Researcher: A phenylalanine at the end of a helix marks this site on a TIR domain-containing protein from Gammaproteobacteria.

The target sequence is: MWNNLFISYELKNSEQDRTKINKAIESLGNSTQLHDTCWYVNSPKNATEAAGLIGTFIEEDDILVVANTTTDSATWKNLEEKREIRVKQNWTR

The starting nanobody is: QVQLVESGGGLVQAGGSLRLSCAASGYTFLNLVMGWYRQAPGKERELVAGIVVEVGLTYYADSVKGRFTISRDNAKNTVYLQMNSLKPEDTAVYYCAARDISEFNFSYWGQGTQVTVSS

In silico complex, binder last:
Amino acid sequence: MWNNLFISYELKNSEQDRTKINKAIESLGNSTQLHDTCWYVNSPKNATEAAGLIGTFIEEDDILVVANTTTDSATWKNLEEKREIRVKQNWTR
Amino acid sequence: QVQLVESGGGLVQAGGSLRLSCAASGYTFLNLVMGWYRQAPGKERELVAGIVVEVGLTYYADSVKGRFTISRDNAKNTVYLQMNSLKPEDTAVYYCAARDISEFNFSYWGQGTQVTVSS
Repeated sequence: MWNNLFISYELKNSEQDRTKINKAIESLGNSTQLHDTCWYVNSPKNATEAAGLIGTFIEEDDILVVANTTTDSATWKNLEEKREIRVKQNWTR
Repeated sequence: QVQLVESGGGLVQAGGSLRLSCAASGYTFLNLVMGWYRQAPGKERELVAGIVVEVGLTYYADSVKGRFTISRDNAKNTVYLQMNSLKPEDTAVYYCAARDISEFNFSYWGQGTQVTVSS
């Protein structure tokens, strides 16, 4: 099963090299970079597998969000608590 | 359940080399992220290197970059850590670690192998 993934990340250190993170995203499948830190990927991996792979290459305070538009699901790492609450409240509307 | 068996530790003089091995079993090897951590006496366990097995993407702690190389042999379900230009501060117990690609935290650990670098 192939998944359509929307991927967004934010690096706390703007000087951080993005090469490894972007290579990890590209390894997931057919990828298109929408802007500097945002990608759309068609992948055999689901959101949790993709987040685990990409998360390998981000730092402790970096933010990662992976939304699966095929299965209506999402996974994130280090999302700020107030934003996580808002996402969950709005998901089923 | 992932089982991890480390080997290759020992005593070496500064400037020398060692190669650590970690054989994984009980899991689909290509689904793993594997890495090496080390812990010196009185210090916290720290990351040394890791590899996403399926795609071969690697990462390293700054303190070992350029001296250590992590690699895998898919036919043997084994990950290696080649340690060159060893320094006394590299002295530690080295632990192999593994997780499923879908997890964020390492949940499988080897028993550790001692590396001692004499000056």

How do they meet?

Modeller: All structures and binding effects here are computed predictions, not laboratory measurements. Numbering is sequential along each chain, without an antibody scheme. The target's Phe57 lies against Val52, Leu57 and Tyr59 of the binder's CDR2 loop, while CDR3 rests along the target helix around Glu49, Gly52 and Leu53.

Researcher: Calling the best design so far the parent sequence, what does L57Y do in CDR2?

Modeller: It underperforms badly in silico. Leu57 sits against the target's Lys23, Ala24 and Phe57, whereas the tyrosine variant has no reliable pose. The larger ring may not fit there.

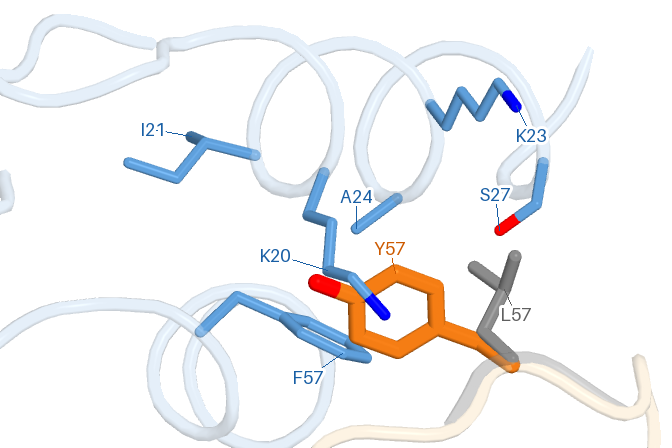
L57Y laid onto the parent's pose, with the old side chain gray, the new one orange, and target residues including Lys23, Ala24 and Phe57 blue. Each close-up shows one of several predicted models, with close polar atoms joined by dashes; the text counts only contacts that most of the models share.

Researcher: And I101N in CDR3?

Modeller: This also falls far below the parent sequence. Ile101 covers the target's Glu49 and Leu53, and asparagine leaves the complex uncertain. A polar amide is probably a poor partner for that leucine.

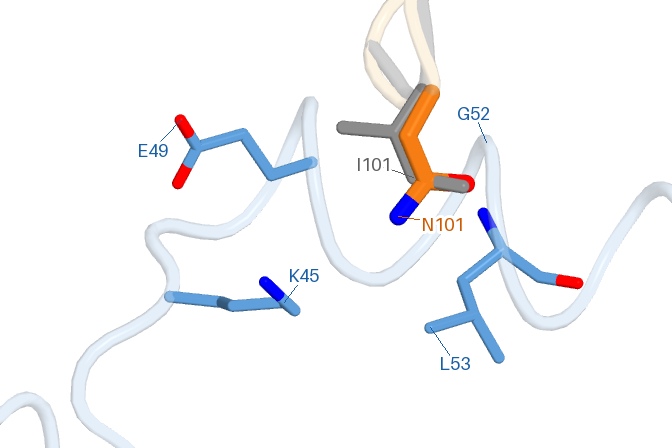
I101N laid onto the parent's pose, near target Glu49 and Leu53.

Researcher: What about V55I in CDR2?

Modeller: It outperforms in silico and becomes the parent sequence. Both side chains touch the target's Ser27, but binder Leu57 now also reaches target Lys20, and binder Phe104 reaches target Trp76. The extra carbon may subtly resettle the loops.

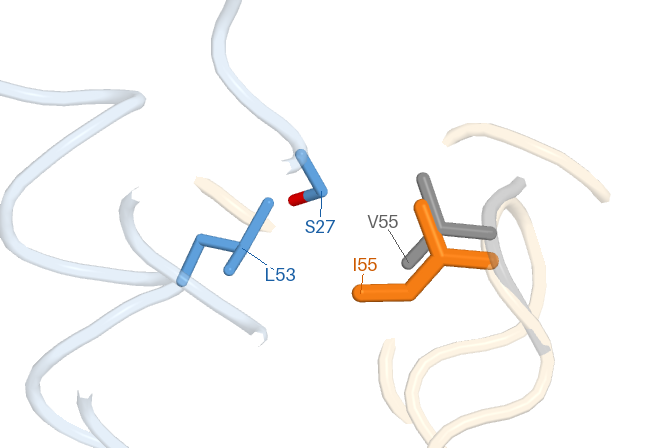
V55I beside target Ser27 and Leu53.

Researcher: How does S102T fare in CDR3?

Modeller: The variant underperforms. Threonine meets the target's Thr48 and Glu49 just as serine does, so the contacts don't explain the drop.

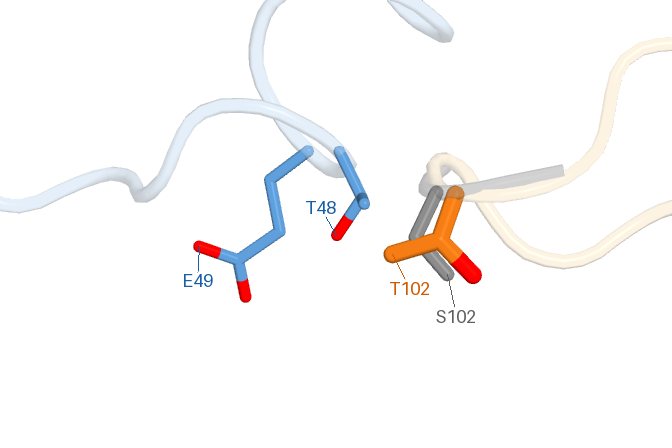
S102T with target Thr48 and Glu49.

Researcher: What happens with Y59R in CDR2?

Modeller: It outperforms by a wide margin in silico and joins V55I in the parent sequence. Arginine retains tyrosine's packing against the target's Thr56 and Phe57. It adds hydrogen bonds to the target backbone at Thr56 and Ile58, plus a salt bridge to target Glu59. Its long stem apparently substitutes for the ring, while its charged tip suits the carbonyls and acid where the helix ends.

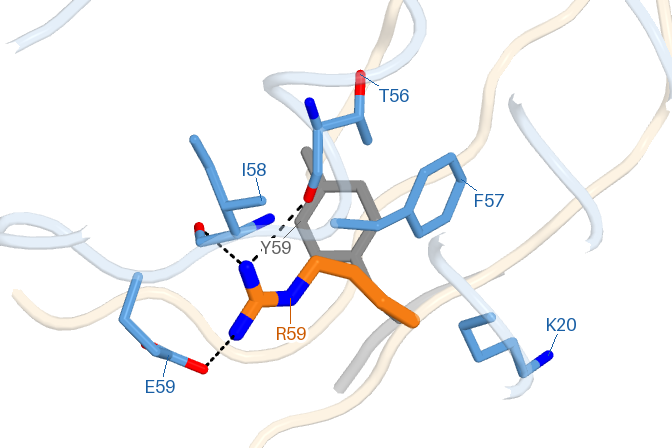
Y59R among target Thr56, Phe57, Ile58 and Glu59.

Researcher: And I101F?

Modeller: Phenylalanine underperforms. It keeps contact with target Glu49 and reaches Lys45, but trades isoleucine's packing on Leu53 for a hydrogen bond between backbones. Binder Arg59 also loses its bond to target Ile58, suggesting that the ring shifts the fit.

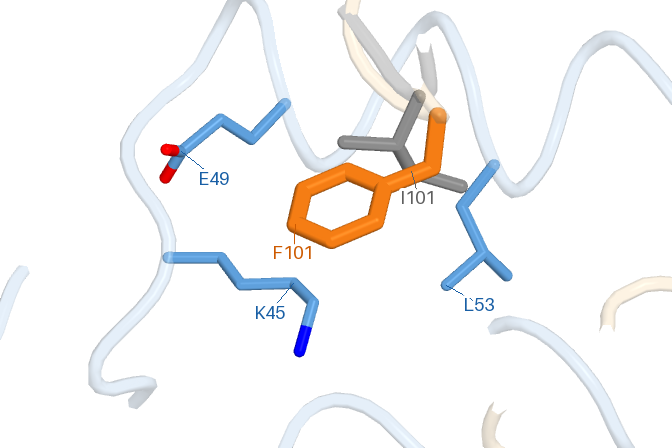
I101F near target Lys45, Glu49 and Leu53.

Researcher: What does S102F give?

Modeller: It underperforms severely. Serine lies against the target's Thr48 and Glu49, but with phenylalanine no dependable arrangement emerges. There is probably too little room beside the helix.

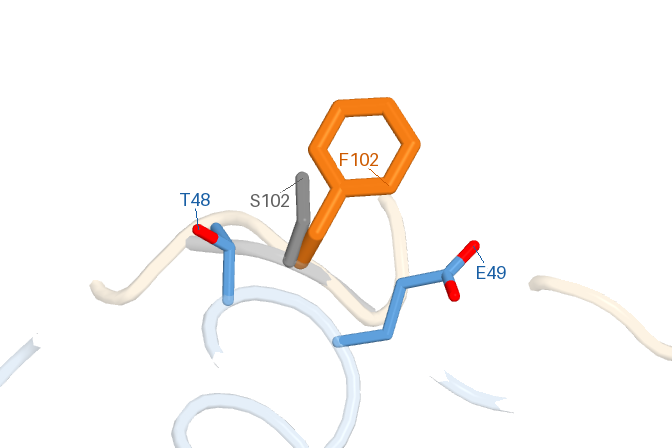
S102F beside target Thr48 and Glu49.

Researcher: How about E54K in CDR2?

Modeller: This replacement underperforms heavily in silico. Glu54 forms a salt bridge with the target's Lys45, while the lysine variant cannot be placed with confidence. Repulsion between the positive charges is a plausible cause.

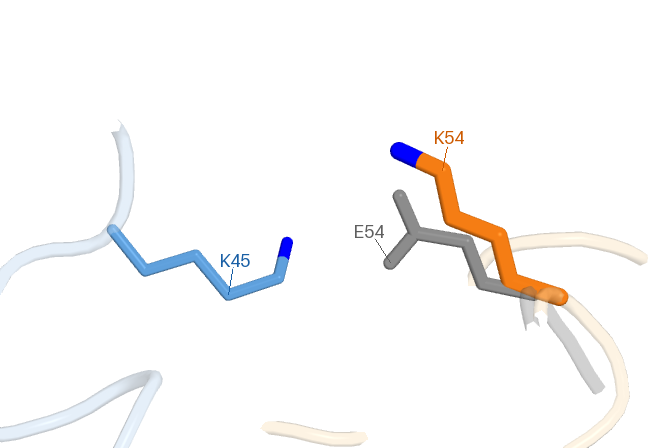
E54K with target Lys45.

Researcher: And R59G?

Modeller: It lands far behind the parent sequence, with no trustworthy pose. Glycine has no side chain to reproduce arginine's packing, hydrogen bonds or salt bridge along target Thr56 to Glu59, and it may also loosen CDR2.

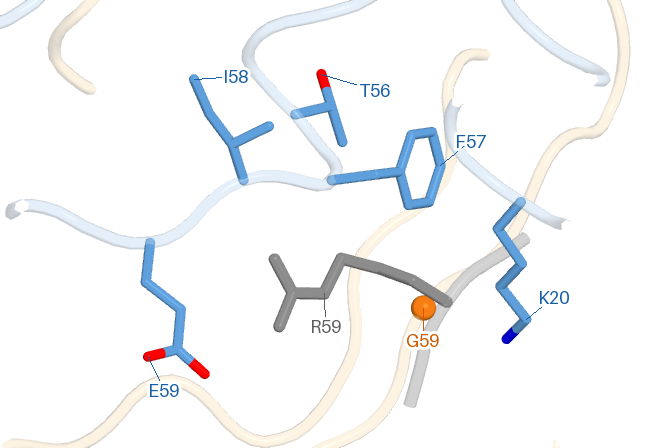
R59G near target Thr56, Phe57, Ile58 and Glu59.

Researcher: What comes of F104Y in CDR3?

Modeller: The parent sequence outperforms it. Phe104 nestles against the target's Ala51, Gly52, Trp76 and Lys77, of which tyrosine keeps only Lys77. The added hydroxyl may be hard to bury in this largely nonpolar patch.

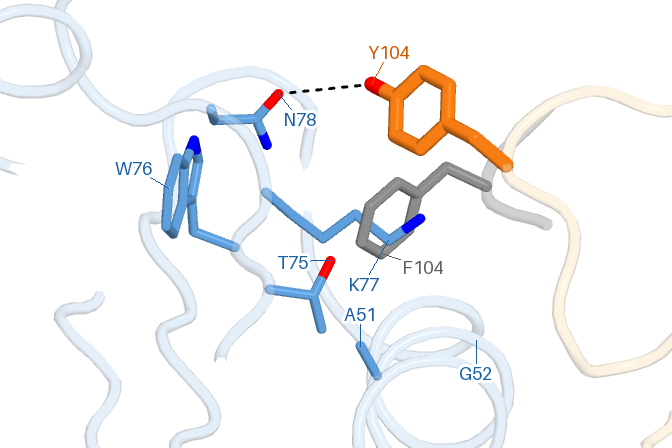
F104Y among target Ala51, Gly52, Trp76 and Lys77.

Researcher: How does R59Q compare?

Modeller: It underperforms in silico. Glutamine preserves the packing on target Thr56 and Phe57 and the bond to Thr56's backbone, but loses the Ile58 bond and Glu59 salt bridge. Taken with tyrosine and glycine, this suggests that arginine's reach and charge matter beyond packing alone.

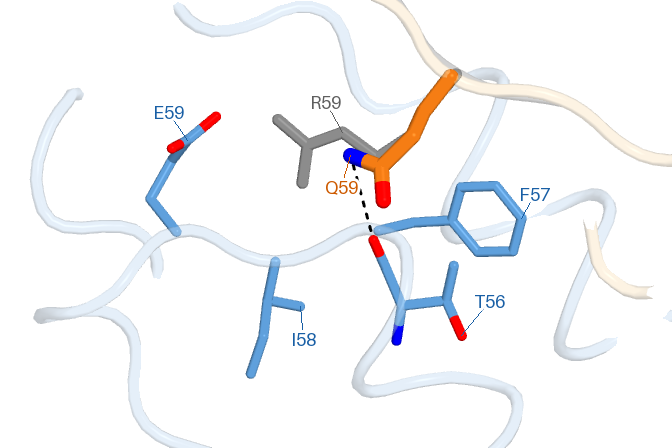
R59Q with target Thr56, Phe57, Ile58 and Glu59.

Researcher: What about E54W?

Modeller: It roughly ties with the parent sequence, so Glu54 stays. Tryptophan exchanges the salt bridge for packing on the target's Leu28, Pro44, Lys45 and Leu53. Elsewhere, binder Phe104 gains target Gly55, while binder Arg59 loses its bond to target Ile58. The gains and losses may cancel.

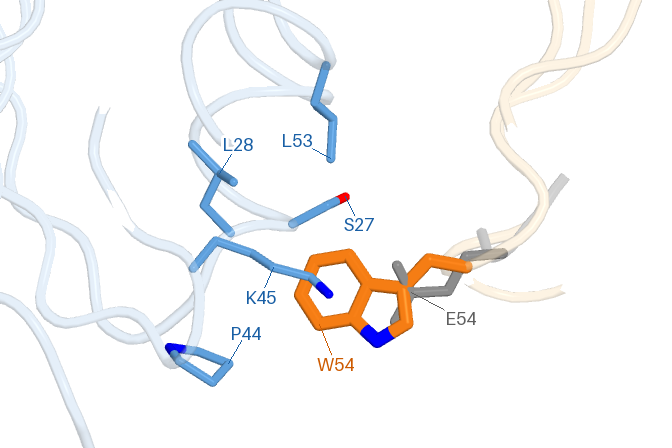
E54W among target Leu28, Pro44, Lys45 and Leu53.

Researcher: And R99H in CDR3?

Modeller: Histidine underperforms by a large margin. Arg99 hydrogen-bonds to target Thr56 and the backbone of target Gly52, and the variant has no convincing pose. Histidine is probably too short to span that gap.

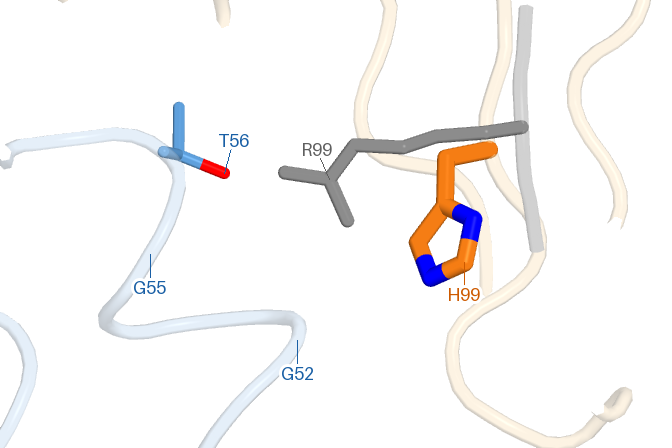
R99H near target Gly52, Gly55 and Thr56.

Researcher: What does V33T do in CDR1?

Modeller: It underperforms in silico. Valine and threonine each only graze the target's Thr56, so the contacts offer no clear reason.

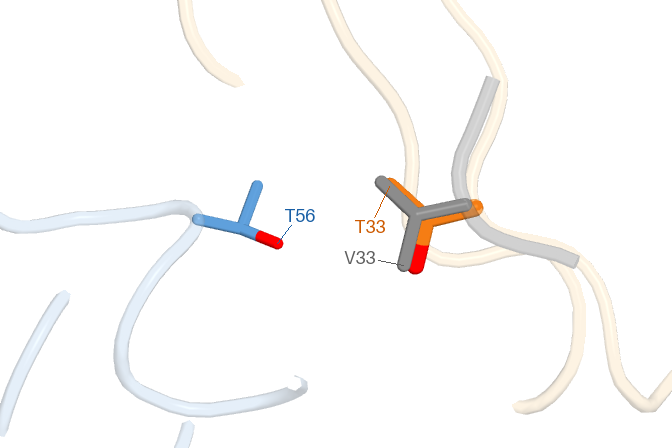
V33T beside target Thr56.

Researcher: How about S102N?

Modeller: The parent sequence outperforms this variant too. Asparagine keeps serine's contacts with target Thr48 and Glu49. Those reveal no cause, though threonine and phenylalanine also point toward a size limit.

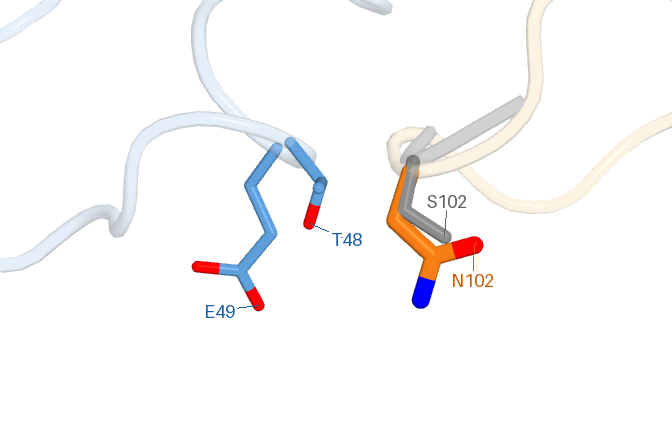
S102N with target Thr48 and Glu49.

Researcher: And S102A?

Modeller: It performs about level, and Ser102 is retained. Alanine touches the same target residues, Thr48 and Glu49, which suggests that smallness matters more than serine's hydroxyl.

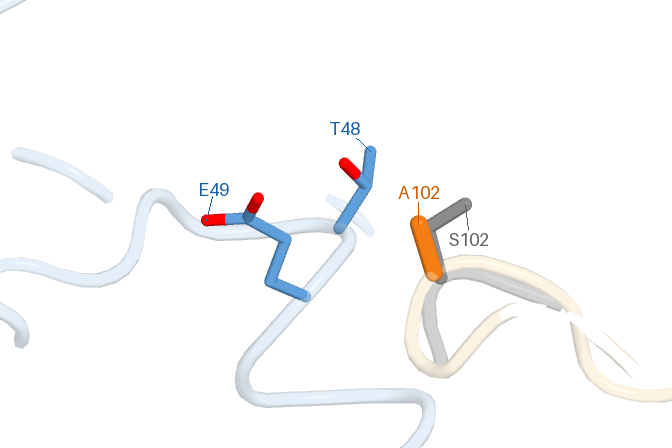
S102A near target Thr48 and Glu49.

Researcher: What happens with L57I?

Modeller: It underperforms in silico. Isoleucine holds on to the target's Lys23 and Phe57 but loses leucine's contacts with Lys20 and Ala24. Branching closer to the backbone seems to fit less well, so shape probably counts here as well as size.

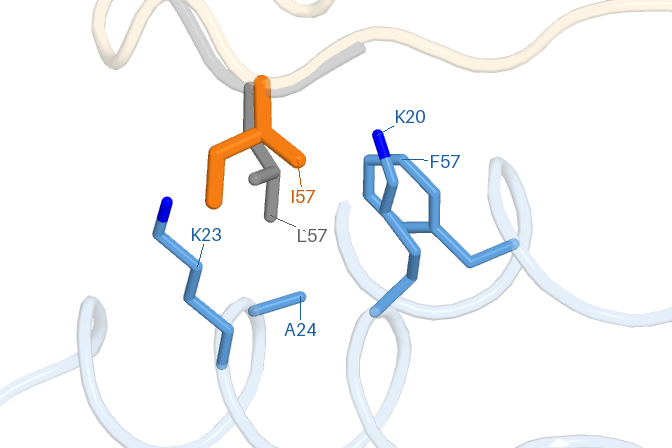
L57I among target Lys20, Lys23, Ala24 and Phe57.

Researcher: Which design is best overall?

Modeller: The one carrying V55I and Y59R, which far outperforms the starting nanobody in silico and has a confidently predicted interface.

Its sequence is: QVQLVESGGGLVQAGGSLRLSCAASGYTFLNLVMGWYRQAPGKERELVAGIVVEIGLTRYADSVKGRFTISRDNAKNTVYLQMNSLKPEDTAVYYCAARDISEFNFSYWGQGTQVTVSS

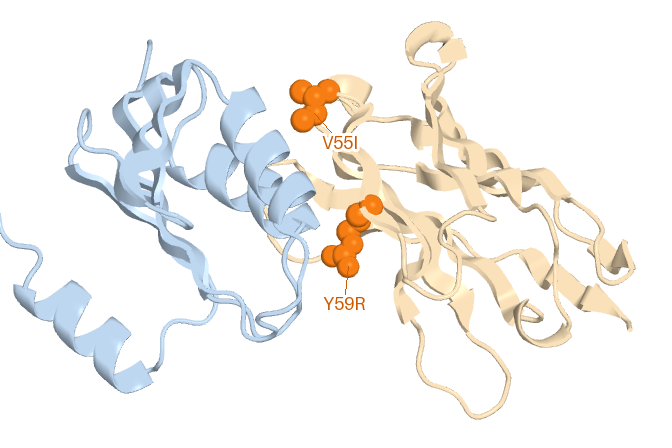
The whole final complex, with the target pale blue, the binder pale orange, and the V55I and Y59R side chains as orange spheres.

Researcher: What does this target want from a binder?

Modeller: The predictions favor arginine at binder positions 59 and 99, bonding to the target around Thr56, with Arg59 also pairing with target Glu59. Around these, they favor closely fitting nonpolar side chains: Leu57 against target Ala24 and Phe57, Ile101 on target Leu53, Phe104 between target Gly52 and Trp76, and Ile55 by target Ser27 and Leu53. Binder Val52 adds packing, and the backbone of binder Thr58 bonds to target Lys20, though no variant tests either.

Binder position 102 does best small, as serine or alanine, while position 54 accepts glutamate or tryptophan. The predictions argue against lysine at 54, larger residues at 102, shorter replacements for either arginine, and aromatic rings at 57 or 101. They also disfavor added polarity at 33, 101 and 104, and even the change of branching from leucine to isoleucine at 57.